Mutations in a nanobody designed against a tetratricopeptide repeat protein

Target, a tetratricopeptide repeat protein from the Bacteroidota/Chlorobiota group: MQNTRLEQLKQYLLNEPDDSFLKYAIATEYIKLDQLDEALNYFTELVTTDENYVGTYYHLGKLYEKLSKKDDAEATYKKGLMIARKAGKMHAAAELQQALNSVLGLDYEDD

Starting nanobody binder, numbered sequentially along the chain: DVQLVESGGGLVQPGGSLRLSCAASESIPIGGRFAWYRQGPGEQRELVAVIFITGAALYADSVKGRFTISRDNAKNMVYLLMSNLRPEDTAVYYCNRITTGPWGQGTQVTVSS

Computed backbone of the complex, before any changes:
Amino acid sequence: MQNTRLEQLKQYLLNEPDDSFLKYAIATEYIKLDQLDEALNYFTELVTTDENYVGTYYHLGKLYEKLSKKDDAEATYKKGLMIARKAGKMHAAAELQQALNSVLGLDYEDD
Amino acid sequence: DVQLVESGGGLVQPGGSLRLSCAASESIPIGGRFAWYRQGPGEQRELVAVIFITGAALYADSVKGRFTISRDNAKNMVYLLMSNLRPEDTAVYYCNRITTGPWGQGTQVTVSS
């Protein structure tokens, strides 16, 4: 089944190849389609060209967890947390801290 | 400024193939993004294909399935393989980094029976 939203986003990105949101949106569409290698390509492009795009890090970390790459997920969450705190993005920092705690096995001790 | 030099154009029959090449006048850093553009007679320059740092590629609908952009980072080369060419593909083809910069002279592709 062809995903017309993904193809539309790709056409938009073709016309705006520096657009970080479009790379993000394409990567998340690939996750929904369970095309994880393609998602990784677009998140990797995004972090390479715009490391301060805070939205990348939560989803990339979750993608690494789904790929059974816990060390990469941990590193991703730590980098995202540093970027979010430096940018004053407190909601994103809280989400990244929670994800980091989860991958480290720390959140189940809070009962 | 790094100048990009296009080559490989020529006159071909409809249905034919050409491979265009893009070389830097100096070394291009590994990880750069590149695009091919074309400009037909009396038309605006249009984006044809993009290759990202990761090797992911995007294509204009008019060329999807017929053109392939590729790169050889060791040689600092970007290529455009054009297959099943049609008269409407006639244009001067340019390569450039995705961000603006100086344009080369381009390479003429003419598809005529």

All structures, and all gains, losses and neutral effects described here, are computed rather than measured.

1. The L58Y/Y59K double substitution is predicted to reduce affinity greatly. In the starting binder, CDR2 residue Leu58 rests against the target's Lys10, Leu13 and Leu14, and the Tyr59 backbone hydrogen-bonds to the target's Gln11. The variant has no reliable binding mode. Tyrosine may fit poorly against this largely aliphatic helix surface, but either mutation could be responsible.

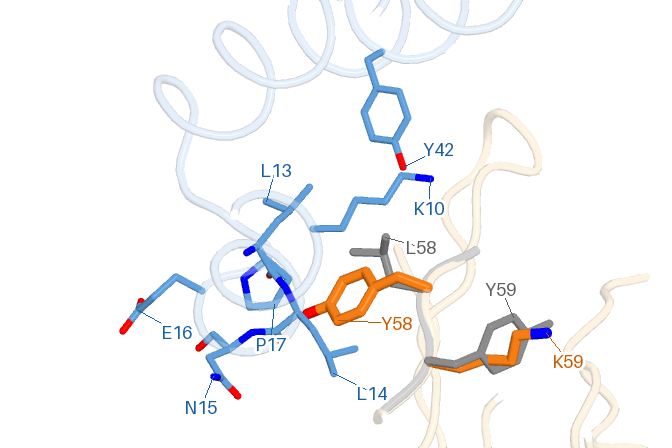
L58Y/Y59K overlaid on the earlier pose near target Lys10, Leu13 and Leu14, with old side chains gray, new ones orange and target residues blue. Here and below, any dashes link polar atoms that lie close in one sampled model; some don't hold up in repeat predictions, and the text doesn't count them.

2. The binder is changed by F52Y/L58F, and the expected result is severely impaired binding. Phe52, in CDR2, originally lies against the target's Leu13, Tyr42 and Glu45. Adding a hydroxyl there and a ring at position 58 enlarges side chains that both meet Leu13. Crowding is plausible, although the variant cannot be placed with confidence.

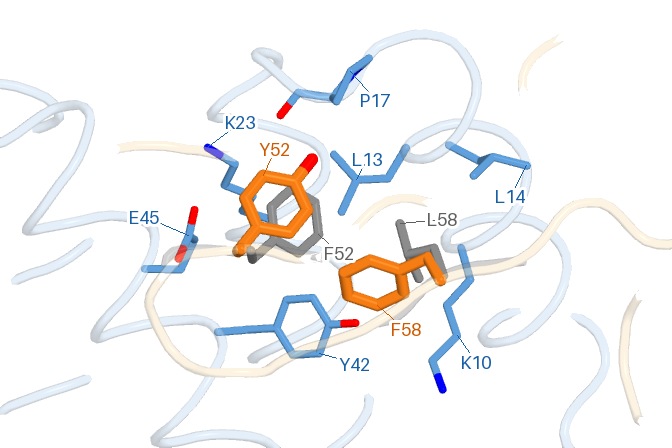
F52Y/L58F overlaid on the earlier pose, with target Leu13, Leu14, Tyr42 and Glu45.

3. R33L seems to diminish predicted affinity sharply. The binder's Arg33, in CDR1, forms a salt bridge with the target's Asp18, despite lying near the like-charged Lys23. With leucine, no dependable complex emerges, suggesting that this site needs a polar partner.

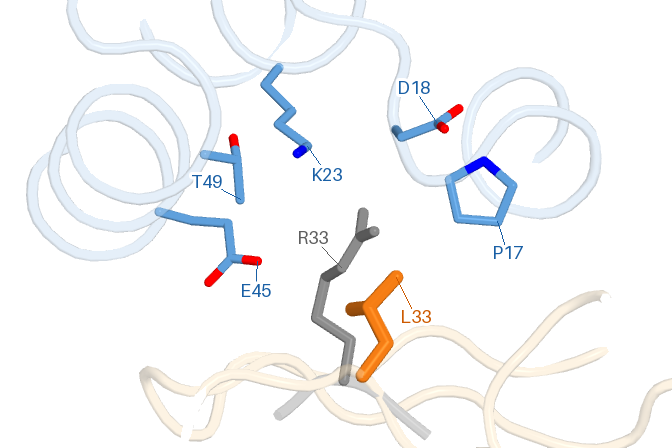
R33L beside target Asp18 and Lys23.

4. If L58V is tested, it should bind more weakly than the starting design, still the best so far. Its orientation on the target is uncertain. Valine remains hydrophobic but is shorter and branches nearer the backbone, so it probably cannot reproduce leucine's fit against the target's Lys10, Leu13 and Leu14.

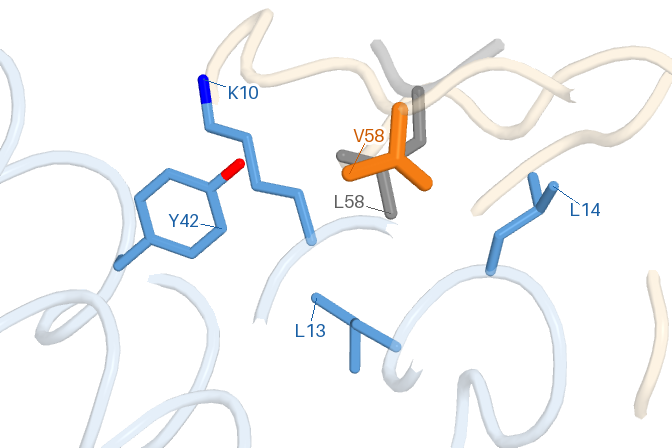
L58V facing target Lys10, Leu13 and Leu14.

5. Relative to the best design so far, L58E/Y59F weakens the modelled association. No well-defined complex results. Phenylalanine could retain the backbone bond to the target's Gln11, so the likelier cause is the charge placed against the target's Leu13 and Leu14, though the effects are not separated.

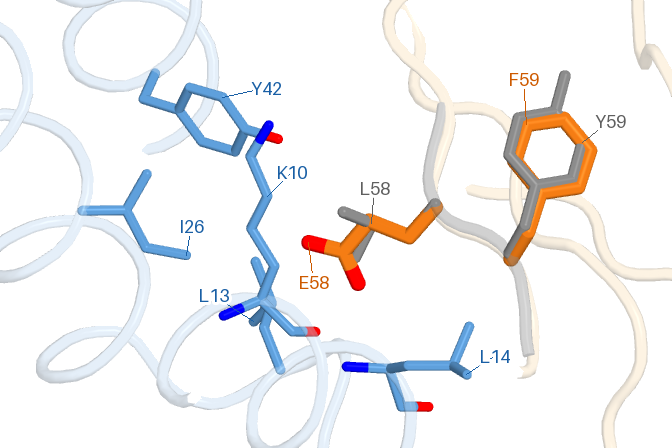
L58E/Y59F overlaid on the earlier pose, with target Lys10, Leu13 and Leu14.

6. The F52N/I98L substitutions greatly reduce computed affinity. Asparagine replaces a broad nonpolar side chain with a small polar one, while leucine reshapes the CDR3 residue that touches the target's Pro17. Either could loosen the packing, and the variant's placement is unresolved.

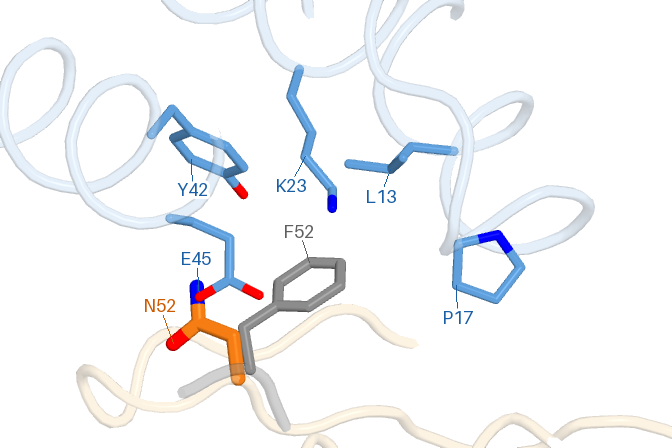
F52N overlaid on the earlier pose, among target Leu13, Tyr42 and Glu45.

7. The binder receives Y59S/T99I, and impaired binding is predicted. Tyr59 bonds to the target's Gln11 through its backbone, which serine retains, and Thr99 in CDR3 only grazes the target's Asp18. These contacts do not explain the decline, and the variant gives no trustworthy pose.

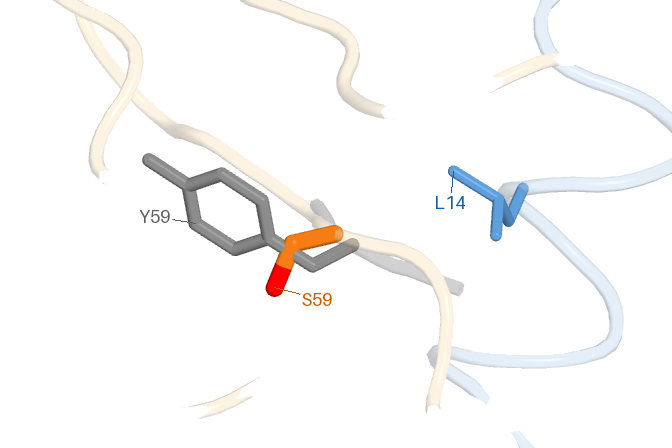
Y59S near target Leu14.

8. T54I/L58F appears to lower modelled affinity substantially. Thr54, in CDR2, sits against the target's Thr44 and Glu45, and isoleucine removes its hydroxyl from this polar setting. Position 58 again carries a ring. With no settled binding mode, neither mutation can be singled out.

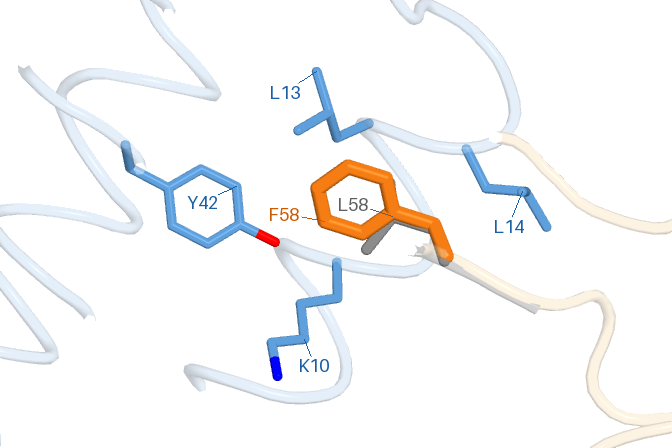
L58F overlaid on the earlier pose, against target Lys10, Leu13 and Leu14.

9. If A56I is tested, it is expected to come out far ahead of the best design so far. Ala56, in CDR2, touches only the target's Tyr42, whereas Ile56 also reaches Asn41. The binder's Thr54 additionally gains a hydrogen bond to the target's Glu45. The larger hydrophobic side chain probably fills spare room and seats the loop more closely on this helix. A56I is carried forward.

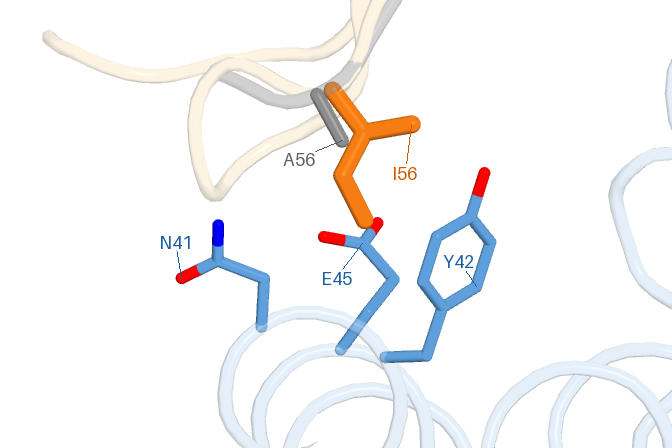
A56I beside target Asn41, Tyr42 and Glu45.

10. Compared with the A56I design, F52I markedly weakens the predicted association. In this background, the binder's Phe52 contacts the target's Leu13, Pro17 and Glu45, while the isoleucine variant has no convincing pose. Hydrophobicity alone appears insufficient, and branching next to the backbone may suit the site poorly.

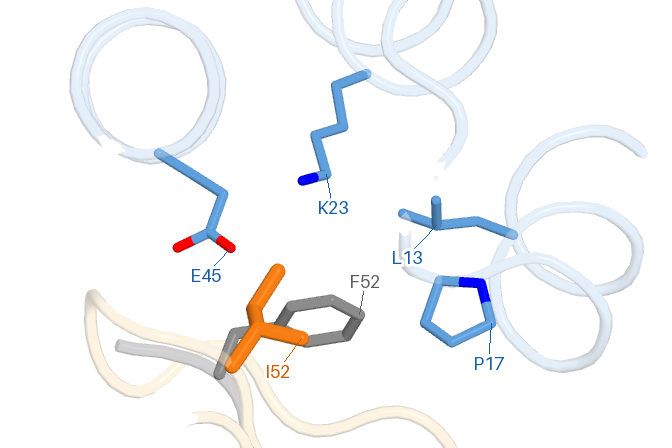
F52I among target Leu13, Pro17 and Glu45.

11. The V50M/I56V substitutions are predicted to cause a large loss of affinity. In CDR2, Met50 keeps valine's contact with the target's Leu14 and extends to Pro17, which the binder's Phe52 no longer touches. Val56 still meets the target's Asn41 and Tyr42, but with less bulk. Methionine may displace Phe52, or valine may underfill its site.

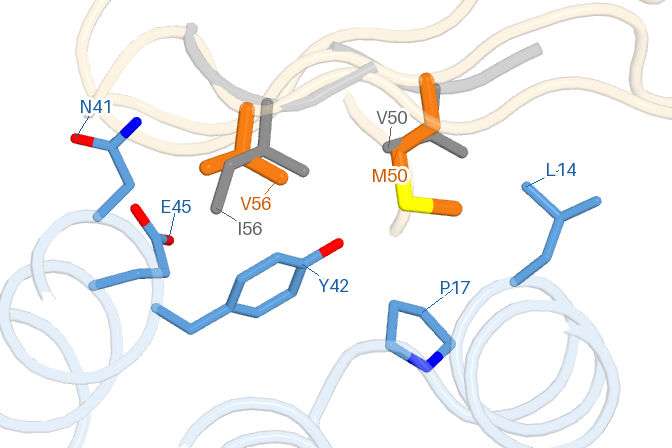
V50M/I56V with target Leu14, Pro17, Asn41 and Tyr42.

12. The binder is changed by R33Y/F52L, and enhanced binding follows in the prediction. Tyr33 gives up arginine's salt bridge but hydrogen-bonds to the target's Asp18, Lys23 and Pro17 backbone, and packs against Pro17, Asp18 and Thr49. Leu52 retains only the contact with the target's Glu45, which the binder's Ile56 now also reaches. A neutral, polar ring plausibly suits this mixed-charge site, and the smaller leucine may make room for it, but neither mutation is tested alone. Both join A56I in the best design so far.

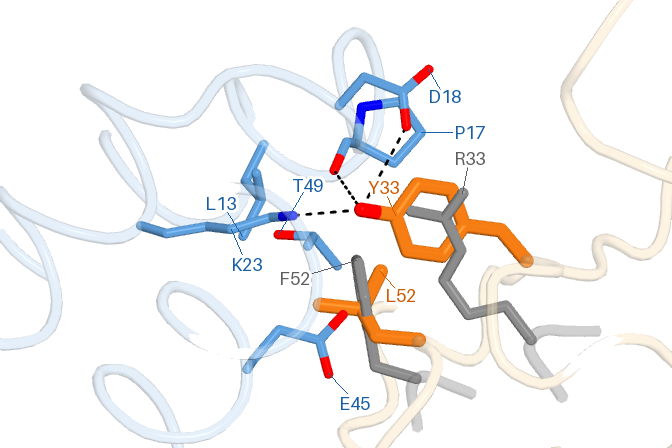
R33Y/F52L with target Pro17, Asp18, Lys23, Glu45 and Thr49.

13. P29L/G32Q seems to leave predicted affinity essentially intact. Neither CDR1 position touches the target consistently before or after mutation, which fits the neutral result. The mutations are not kept.

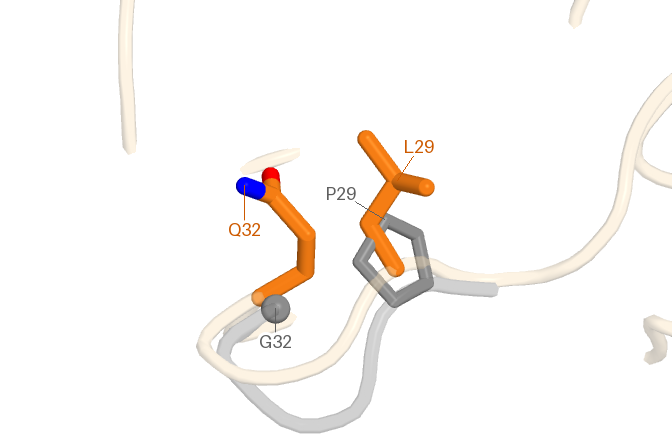
P29L/G32Q, with no target residue close enough to be drawn.

14. If L52I/I56V is tested, it should bind far more weakly than the best design so far. The binder's Leu52 contacts the target's Glu45, and Ile56 covers Asn41, Tyr42 and Glu45. The variant lacks a credible pose. Isoleucine at 52 has already fared poorly alone, and shortening residue 56 may add to the loss.

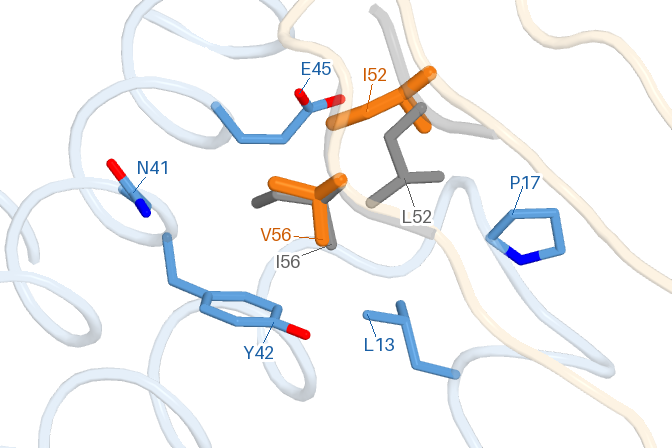
L52I/I56V overlaid on the earlier pose, near target Asn41, Tyr42 and Glu45.

15. Relative to the best design so far, L52E/T54Y greatly weakens the computed association. The binder's Glu52 would put a negative charge beside the target's Glu45. Tyr54 replaces a compact threonine that packs against the target's Thr44 and hydrogen-bonds to Glu45. Repulsion and crowding are both possible, but no reliable structure distinguishes them.

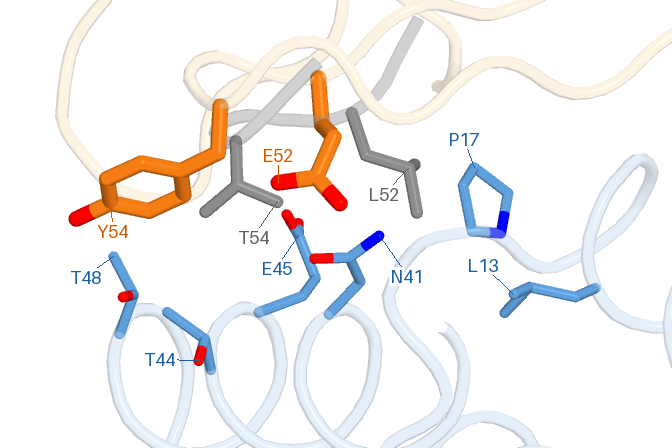
L52E/T54Y overlaid on the earlier pose, with target Thr44 and Glu45.

16. The Y33E/L58Y substitutions sharply reduce predicted affinity, and the binding mode becomes uncertain. Glutamate removes the binder's ring from the target's Pro17 and Thr49 and may repel Asp18, even with Lys23 nearby. Tyrosine at 58 also gives up leucine's packing, so the loss cannot be apportioned.

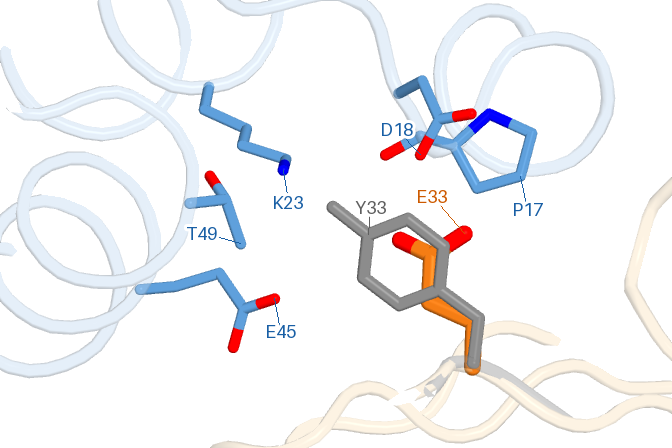
Y33E overlaid on the earlier pose, near target Pro17, Asp18 and Lys23.

17. The binder is changed by L52Y, and weaker binding is expected. Tyr52 keeps the contact with the target's Glu45, adds Leu13, Pro17 and Lys23, and hydrogen-bonds to the Pro17 backbone. Meanwhile, the binder's Tyr33 loses its hydrogen bonds to the target's Pro17, Asp18 and Lys23. The tyrosines apparently compete for one site, so the gains at 52 come at a greater cost to 33.

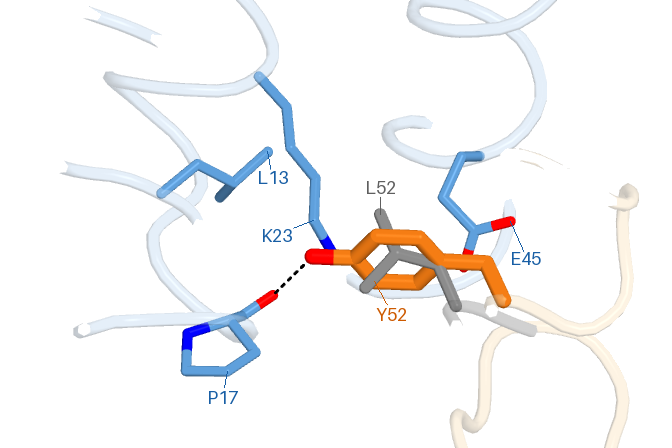
L52Y among target Leu13, Pro17, Lys23 and Glu45.

The best design overall is variant 12, carrying R33Y/F52L/A56I. Its interface is confidently modelled, and it is predicted to bind far better than the starting design.

Final sequence: DVQLVESGGGLVQPGGSLRLSCAASESIPIGGYFAWYRQGPGEQRELVAVILITGIALYADSVKGRFTISRDNAKNMVYLLMSNLRPEDTAVYYCNRITTGPWGQGTQVTVSS

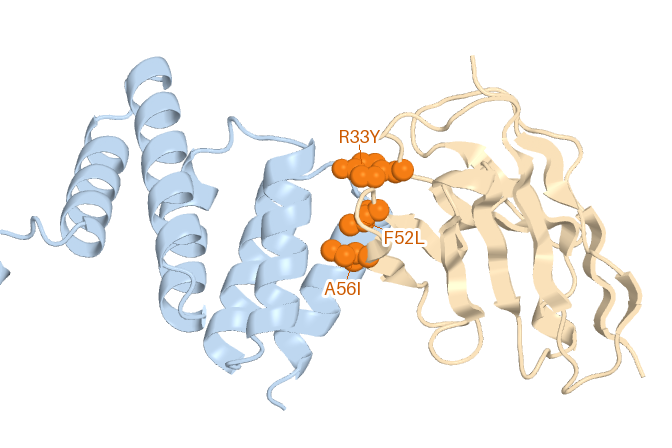
The final complex, with the target pale blue, the binder pale orange and the R33Y/F52L/A56I side chains as orange spheres.

The predictions favor a binder that covers the target's helical surfaces with closely fitted aliphatic side chains. Isoleucine at binder position 56, against the target's Asn41, Tyr42 and Glu45, gives the clearest individual gain. Leucine is preferred at 58, against the target's Lys10, Leu13 and Leu14, with the binder's Leu47 and Val50 also covering Leu14. At the target's Pro17–Asp18 loop and Lys23, the predictions favor a side chain at 33 that both packs and hydrogen-bonds, best supplied by tyrosine paired with leucine at 52.

The favored design also retains hydrogen bonds from the binder's Thr54 and Ile53 backbone to the target's Glu45, and from the Tyr59 backbone to Gln11. The binder's Lys64 forms a salt bridge with the target's Glu7, and its Ile98 rests on Pro17. The predictions argue against leucine at 33, isoleucine or a competing tyrosine at 52, and valine at 58. Less certainly, because these mutations occur only in combinations, they disfavor rings at 58, bulk at 50 or 54, valine at 56, and acidic side chains at 33, 52 or 58.